The target is the epsilon subunit of ATP synthase F1 from Pseudomonadota, a small component of the enzyme that makes ATP. The site is mostly a surface of beta strands, with hydrophobic side chains bordered by polar residues and loops. The binder is a nanobody, numbered sequentially along its chain instead of by an antibody scheme.

Target sequence: MKFTLLTPAQQLAETEATYVTVAGEAGDFGVLPGHMPLVSTLRPGGTVSVTDKDGKTETFTVSAGVAEVSPTSVVILAETATRA

Starting nanobody: DVQLVESGGGSVQAGGSLRLSCAASGRTFRPILTAWFRQAPGKEREFVVAISGSGVLTSYADSVKGRFTISVDNAKDTVYLQMNSLKPEDTAVYYCAAVAYNREKGKYEPYWGLGTQVTVSS

This is the structural model for those sequences.
Amino acid sequence: MKFTLLTPAQQLAETEATYVTVAGEAGDFGVLPGHMPLVSTLRPGGTVSVTDKDGKTETFTVSAGVAEVSPTSVVILAETATRA
Amino acid sequence: DVQLVESGGGSVQAGGSLRLSCAASGRTFRPILTAWFRQAPGKEREFVVAISGSGVLTSYADSVKGRFTISVDNAKDTVYLQMNSLKPEDTAVYYCAAVAYNREKGKYEPYWGLGTQVTVSS
Repeated sequence: MKFTLLTPAQQLAETEATYVTVAGEAGDFGVLPGHMPLVSTLRPGGTVSVTDKDGKTETFTVSAGVAEVSPTSVVILAETATRA
Repeated sequence: DVQLVESGGGSVQAGGSLRLSCAASGRTFRPILTAWFRQAPGKEREFVVAISGSGVLTSYADSVKGRFTISVDNAKDTVYLQMNSLKPEDTAVYYCAAVAYNREKGKYEPYWGLGTQVTVSS
């Protein structure tokens, strides 16, 4: 599945992911390919992690924002994000 | 190059209503996600609400649930934010943001408006 992380300034990350974790407003959740569609508000100060097809994991601290999940993609739009 | 344009901002008394609009400048624009953020003076920009491109899926910040409603008018390619029961705490610059696929670059890109002022007086 395609992972994309965007801020107002730029696309901060783009990778083919096998697993993504999201700090949603209602709690952390994991995303695998084929996940049902959803839109979730991010928990400010929470983390988003992405594991690519090589097993490498990147982690980001995000501020206010939203995650859009589909069976083939995860898109994160956040006001700010920093690599951990 | 696409520019999002917000409109509908202004001043109202507490308890009043405003309807904000967000449209792309001059060409067809099909985002997968549109969101509203707001920033009060001296505060960090905060999330308000988002809607999927289809208009089916929404997520609201707790502070606006039950008072604000986001919608899409596909005939006009416009996203609306209906703001009811406005409070002085809702005073902020409201920014429209969107994510859309850029076919020329082959990737998703962010798009942001310049903001519209909403002022709610007691």

At the start, the binder's CDR1 rests on target Val66, Glu68 and Val75, its CDR2 on Val66 and the stretch from Pro37 to Thr41, and its CDR3 on Leu6, Gln10, Gln11, Val75 and Leu77. Framework residues join in too. Each trial makes substitutions in the binder and is compared with the parent, the best design so far. All structures and binding effects here come from computation, not from experiment.

The first trial changes Leu33 to Asp in CDR1, Leu57 to His in CDR2 and Pro110 to Ile in CDR3. Leu33 lies against target Val66 and Glu68, Leu57 against Pro37, Leu38 and Val39, and Pro110 against Leu6 and Gln10. With these substitutions, the binder is predicted to bind far less readily, and no reliable complex emerges. Putting an acid beside Glu68 is a plausible cause, though the three effects cannot be separated.

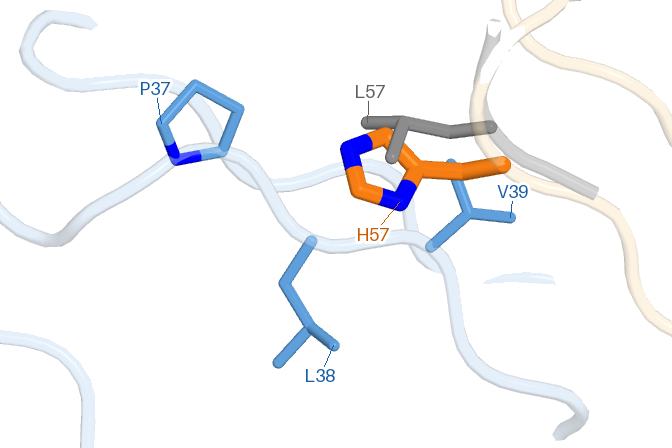
Leu57 to His near target Pro37, Leu38 and Val39, with the old side chain gray, the new one orange and target residues blue. Throughout, dashed lines are the polar contacts of just the one model drawn; only those that persist from model to model count as bonds in the text.

Trial 2 combines Ala35 to Phe in CDR1 with Val99 to Tyr and Gly106 to Ser in CDR3. Ala35 grazes target Leu77, Val99 nestles among Leu6, Val75 and Leu77, and Gly106 makes no lasting contact. The modeling suggests that the combination loosens binding greatly, leaving the binder's placement uncertain. Either aromatic ring could crowd a space that held a smaller side chain.

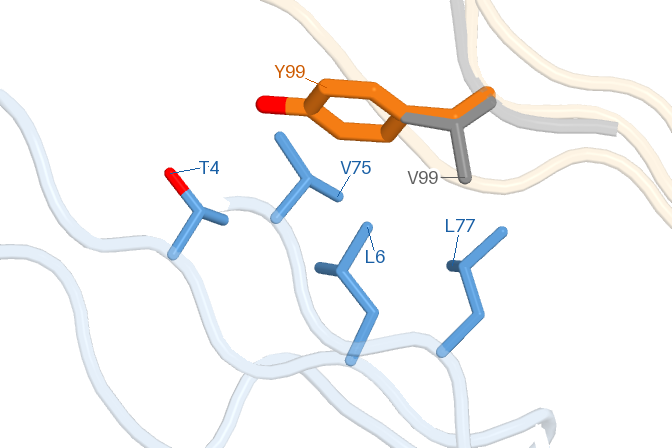
Val99 to Tyr, with target Thr4, Leu6, Val75 and Leu77.

Trial 3 takes Ala50 to Gln in CDR2, and Tyr108 to Phe and Glu109 to Tyr in CDR3. Ala50 sits on target Val66, the Tyr108 backbone hydrogen-bonds to Gln11, and Glu109 brushes Leu6. Predicted affinity turns out much lower, again without a dependable structure. A long, polar glutamine may fit poorly against Val66, but the CDR3 changes could also be responsible.

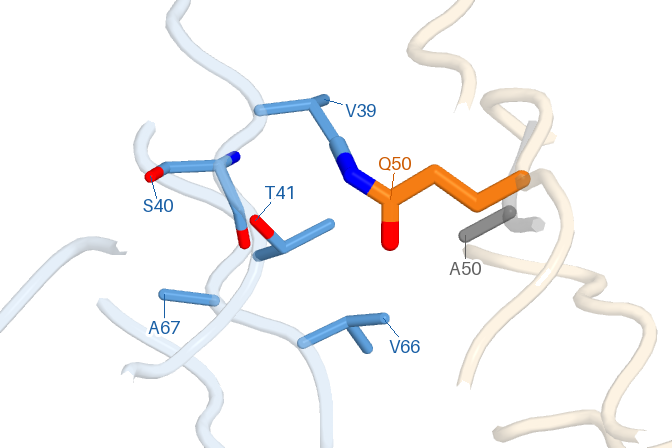
Ala50 to Gln, with target Val39, Ser40, Thr41, Val66 and Ala67.

Trial 4 tests Ala35 to Phe alone, at the position just within reach of target Leu77. The computed verdict is severe impairment, with no trustworthy binding arrangement. A light contact evidently need not mean spare room: the ring probably disrupts the interface or the nanobody's own packing. This substitution could account for trial 2 by itself, so the effect of Tyr99 remains unknown.

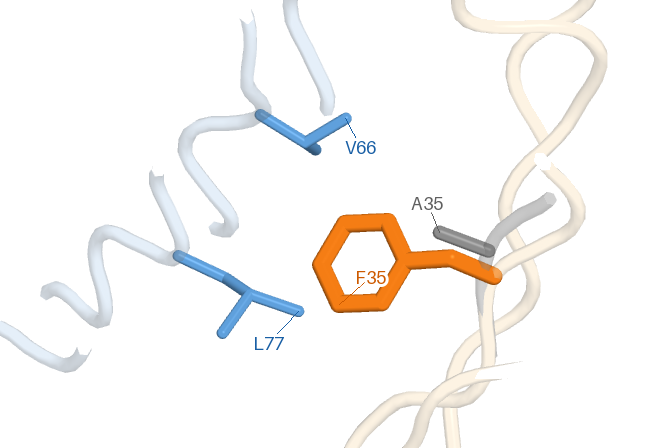
Ala35 to Phe, with target Val66 and Leu77.

Trial 5 changes Arg30 to Ile in CDR1, Leu57 to Asn and Pro110 to Ala. Arg30 has no steady partner, while Leu57 covers target Pro37 to Val39 and Pro110 meets Leu6 and Gln10. In the modeled complex, this set enhances affinity, and all three substitutions pass into the new parent.

Ile30 stays off the target, Asn57 keeps Leu38 and Val39, and Ala110 keeps Leu6. Elsewhere, binder Leu33 leaves Val66 and Tyr108 loses its backbone bond to Gln11. These mostly reduced contacts do not explain the gain, and no single substitution can claim it.

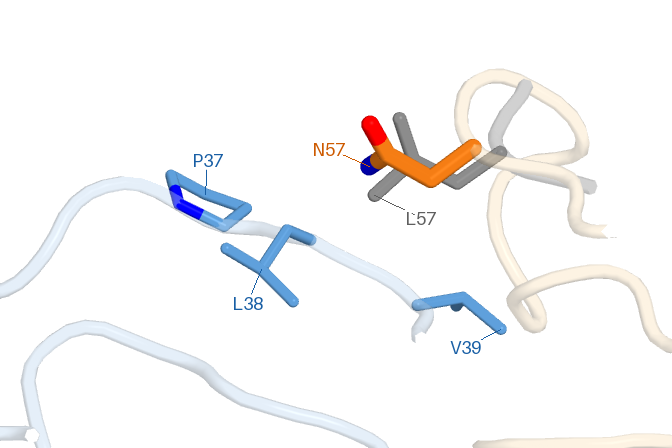
Leu57 to Asn, with target Pro37, Leu38 and Val39.

Trial 6 changes Tyr108 to His, where the tyrosine now only skims target Thr4, Leu6 and Gln11. Predicted binding resembles that of the parent, which stays in place. Histidine skims the same residues, suggesting that neither ring engages this patch much.

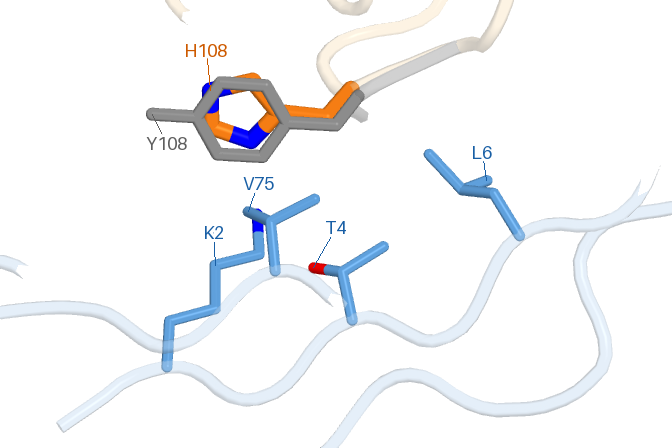
Tyr108 to His, with target Lys2, Thr4, Leu6 and Val75.

Trial 7 brings Ser52 to Thr and Asn57 to Ile in CDR2, plus Glu109 to Ile. Ser52 is marginally in contact with target Val39, Asn57 rests on Leu38 and Val39, and Glu109 lightly meets Leu6. So modified, the binder is expected to bind less readily. Thr52 reaches Glu68 and Ile57 adds Pro37, while Ile109 remains peripheral. However, binder Ile32 loses its packing on Val75, Leu33 on Val39 and Ser59 on Ser40. The new beta-branched side chains may gain local contacts at the expense of the wider fit.

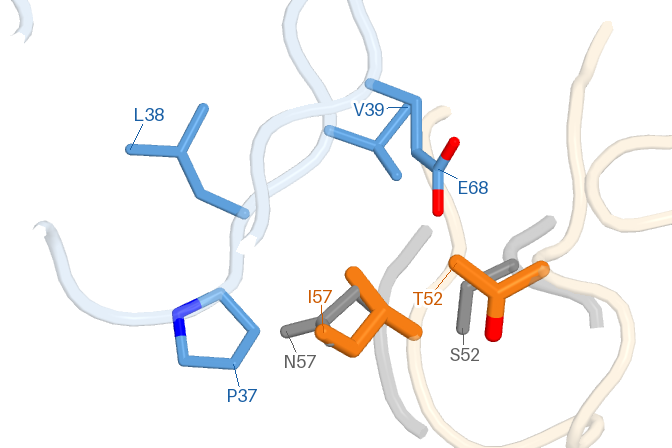
Asn57 to Ile and Ser52 to Thr, with target Pro37, Leu38, Val39 and Glu68.

Trial 8 changes Thr58 to Phe, at a CDR2 position that just grazes target Val39. The modeled complex suggests essentially no change in binding. The ring makes no closer contact than threonine, so it probably points away from the interface.

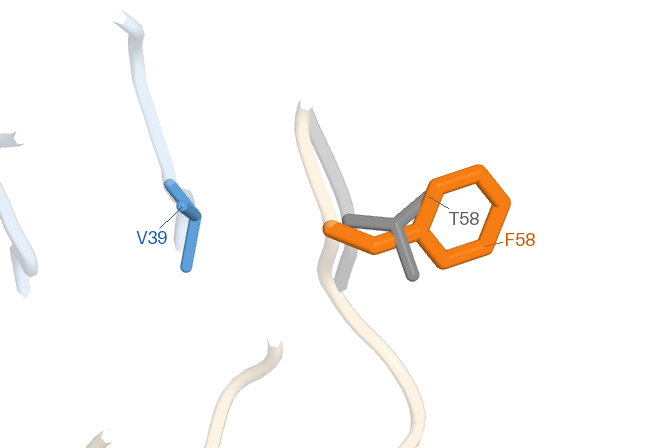
Thr58 to Phe, with target Val39.

Trial 9 tries Thr58 to Met at the same spot near target Val39. Computed affinity comes out about the same, and the parent keeps threonine. Even this flexible side chain only grazes Val39, supporting the idea that position 58 has little to grip.

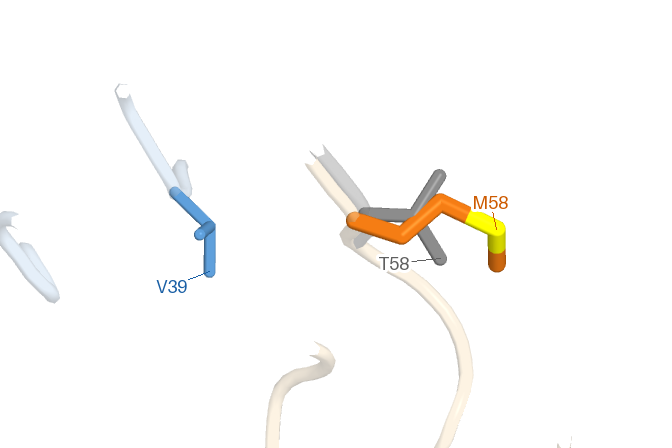
Thr58 to Met, with target Val39.

Trial 10 changes Ala110 to Ser, where the alanine leans on target Leu6. The predicted verdict is improvement, and this design becomes the parent. Serine preserves the Leu6 contact and adds a hydrogen bond to the backbone of target Thr7. Its hydroxyl likely satisfies a polar backbone group while adding very little bulk.

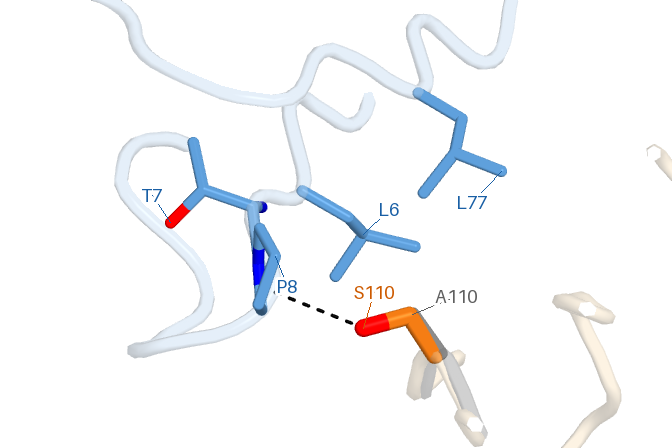
Ala110 to Ser, with target Leu6, Thr7, Pro8 and Leu77.

Trial 11 makes Ala35 to Val, Gly106 to Asn and Ser110 to Val. Ala35 is at the fringe of target Leu77, Gly106 is free of the target, and Ser110 holds Leu6 and the Thr7 backbone. In the model, this variant sharply reduces affinity.

Val35 meets Val66, Asn106 brushes Lys2, and Val110 moves onto Leu77, without the Thr7 bond. Binder Leu33 gains Val66 and Tyr108 gains Val75, but framework Phe37 comes away from Ala64 and Gly65, and Phe47 from Gly65. The added bulk may tilt the nanobody off its framework contacts, although the blame cannot be assigned to one substitution.

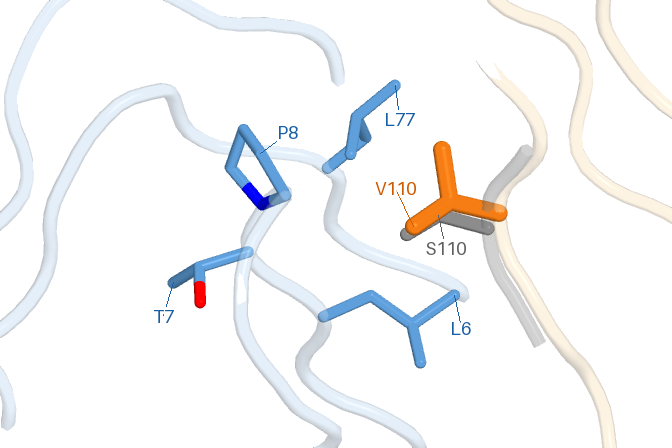
Ser110 to Val, with target Leu6, Thr7, Pro8 and Leu77.

Trial 12 combines Ile32 to Met in CDR1 with Ala97 to Ser and Gly106 to Leu in CDR3. Ile32 presses on target Val75, Ala97 only just reaches Leu77, and Gly106 has no regular partner. Predicted binding trails the parent's. The contacts are essentially unchanged and offer no explanation. Losing glycine's backbone freedom might strain the loop, but this trial cannot establish that.

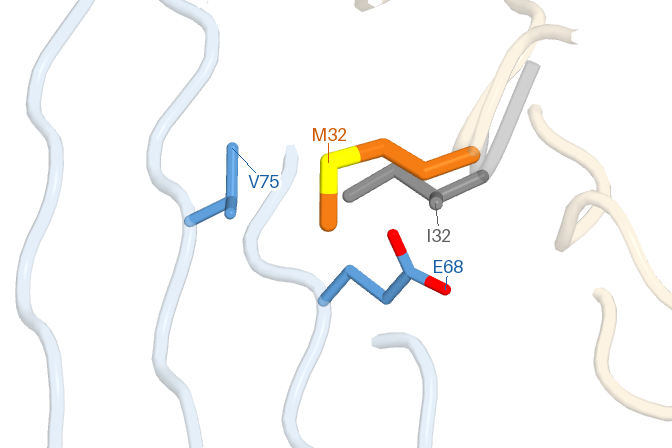
Ile32 to Met, with target Glu68 and Val75.

Trial 13 changes Tyr108 to Arg, replacing the ring that loosely borders target Thr4, Leu6 and Gln11. Carrying arginine, the binder is predicted to bind more readily, and it takes over as parent. Arg108 lies along Lys2, Thr4 and Val75 and hydrogen-bonds to Thr4 and Ser73, while binder Ile32 shifts from Val75 to Glu68. A long stalk with a hydrogen-donating tip seems to suit this mixed surface better than tyrosine or histidine, apparently outweighing the like charge of nearby Lys2.

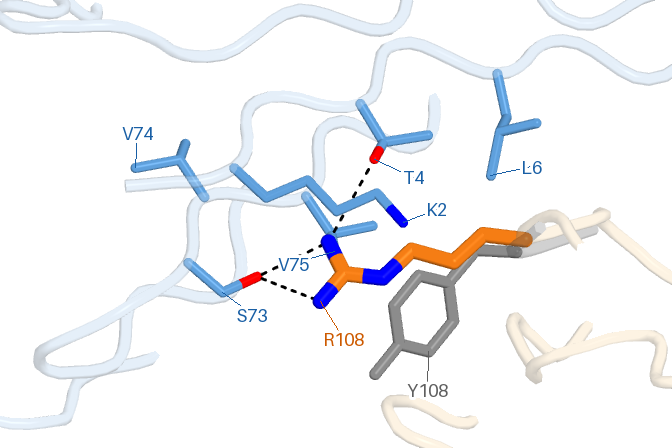
Tyr108 to Arg, with target Lys2, Thr4, Leu6, Ser73, Val74 and Val75.

Trial 14 changes Ile32 to Leu, with the isoleucine now resting on target Glu68. The modeled complex suggests that binding holds about steady, and isoleucine stays. Leucine has only glancing contact with Glu68 and Val75, so close packing here appears to matter little in this parent.

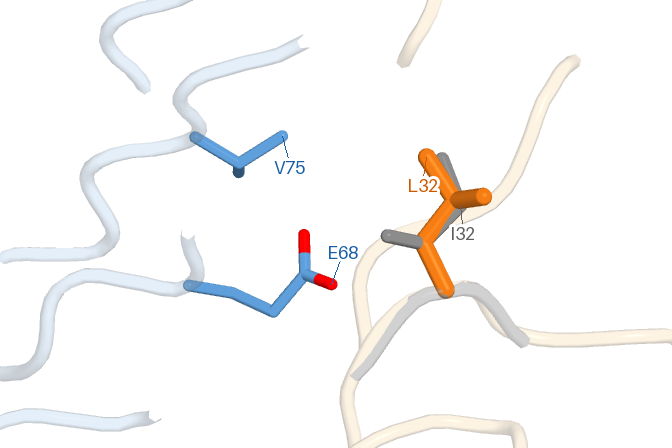
Ile32 to Leu, with target Glu68 and Val75.

Trial 15 changes Val99 to Ile, in the hydrophobic cluster of target Leu6, Val75 and Leu77. Predicted affinity turns out lower. Isoleucine touches the same residues, but binder Leu33 loses its hold on Leu77. Valine probably fills this space already, so that even one more carbon displaces a neighbor.

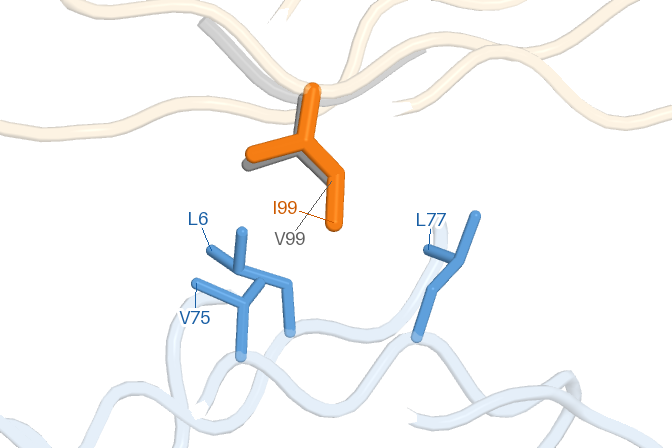
Val99 to Ile, with target Leu6, Val75 and Leu77.

Trial 16 introduces Ala97 to Ser alone, at the edge of target Leu77. The computed verdict is no appreciable change, and alanine is retained. Serine is similarly distant from Leu77, and binder Asn57 picks up Pro37 without evident benefit. This points toward Met32 or Leu106 as the trouble in trial 12, although the parent has since changed.

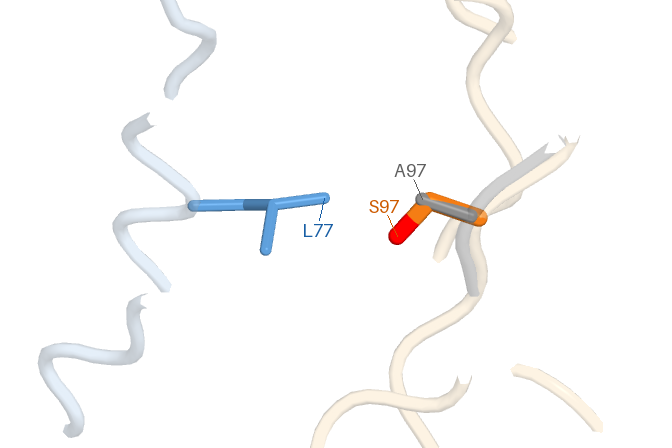
Ala97 to Ser, with target Leu77.

Trial 17 changes Lys107 to Thr in CDR3, where lysine has faint contact with target Gln11 and Glu14. The substitution is affinity-neutral in the model and is not carried forward. Threonine hydrogen-bonds to both residues, and binder Arg108 gains a backbone bond to Gln11 while moving away from Lys2. Bonds at such an edge may do little more than replace bonds to water.

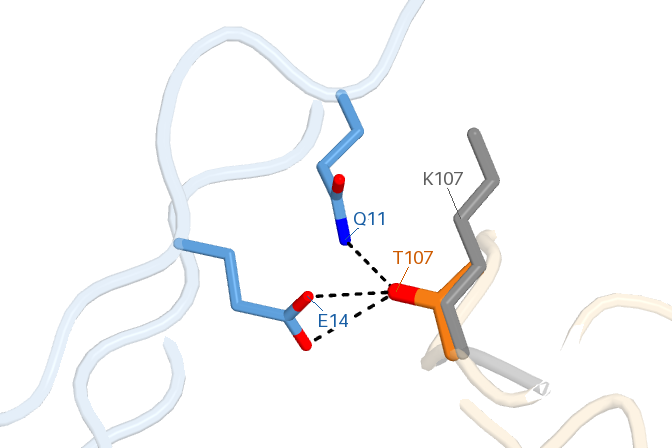
Lys107 to Thr, with target Gln11 and Glu14.

Trial 18 changes Ser110 to Arg, replacing the serine that touches target Leu6 and bonds to the Thr7 backbone. Predicted binding falls short of the parent's. Arginine contacts Leu6, Pro8 and Gln10 and hydrogen-bonds to the backbones of Thr7, Pro8 and Ala9. Yet binder Leu33 and Trp112 both lose Leu77, suggesting that the large side chain wins polar contacts by prying open the hydrophobic center.

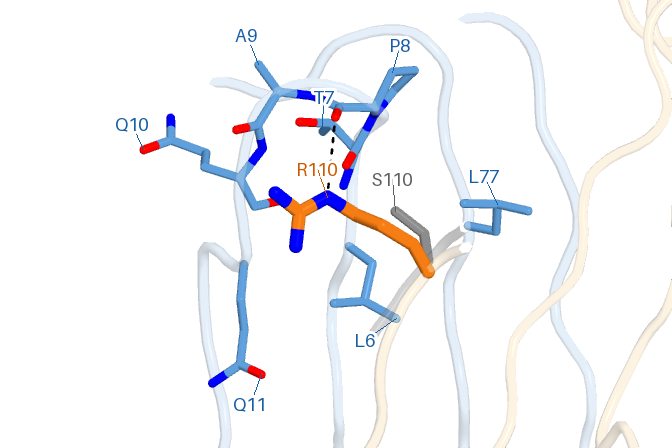
Ser110 to Arg, with target Leu6, Thr7, Pro8, Ala9, Gln10, Gln11 and Leu77.

The best design overall comes from trial 13 and carries Arg30 to Ile, Leu57 to Asn, Tyr108 to Arg and Pro110 to Ser. It is predicted to bind far better than the starting nanobody, with a confidently modeled interface.

Final nanobody: DVQLVESGGGSVQAGGSLRLSCAASGRTFIPILTAWFRQAPGKEREFVVAISGSGVNTSYADSVKGRFTISVDNAKDTVYLQMNSLKPEDTAVYYCAAVAYNREKGKRESYWGLGTQVTVSS

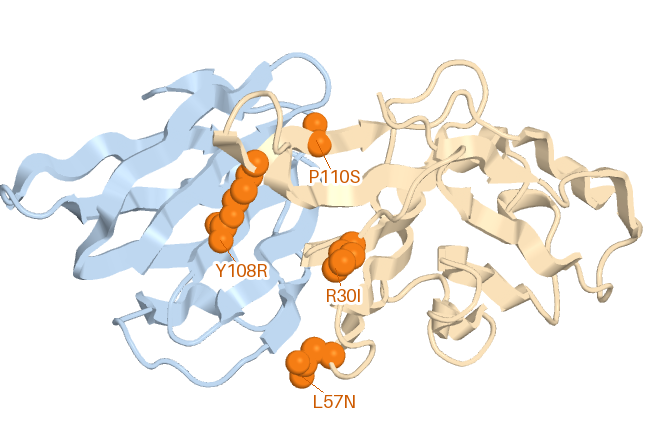
The whole final complex, with the target pale blue, the binder pale orange and side chains that differ from the start as orange spheres.

For this target, the predictions favor a closely fitted hydrophobic center. Binder Val99 covers target Leu6, Val75 and Leu77, with Leu33 and Trp112 also closing on Leu77. Phe37, Phe47 and the small Ala50 cover the surface around Gly65 and Val66. Alongside them, Asn57 rests on Leu38 and Val39, Ser59 hydrogen-bonds to Thr41, and Arg45 forms a salt bridge with Glu79, though none of these contacts is tested in isolation.

The clearest predicted gains come from polar side chains of the right length: a small hydroxyl at binder position 110 for the target's Thr7 backbone, and a long arginine at 108 for Thr4 and Ser73. Positions 32, 58, 97 and 107 tolerate the single substitutions tried but gain nothing. The predictions argue against a bulky ring at 35, a residue larger than valine at 99 and a long side chain at 110. Above all, they disfavor new contacts that cost the binder its packing on target Leu77 or the fit of its framework against Gly65.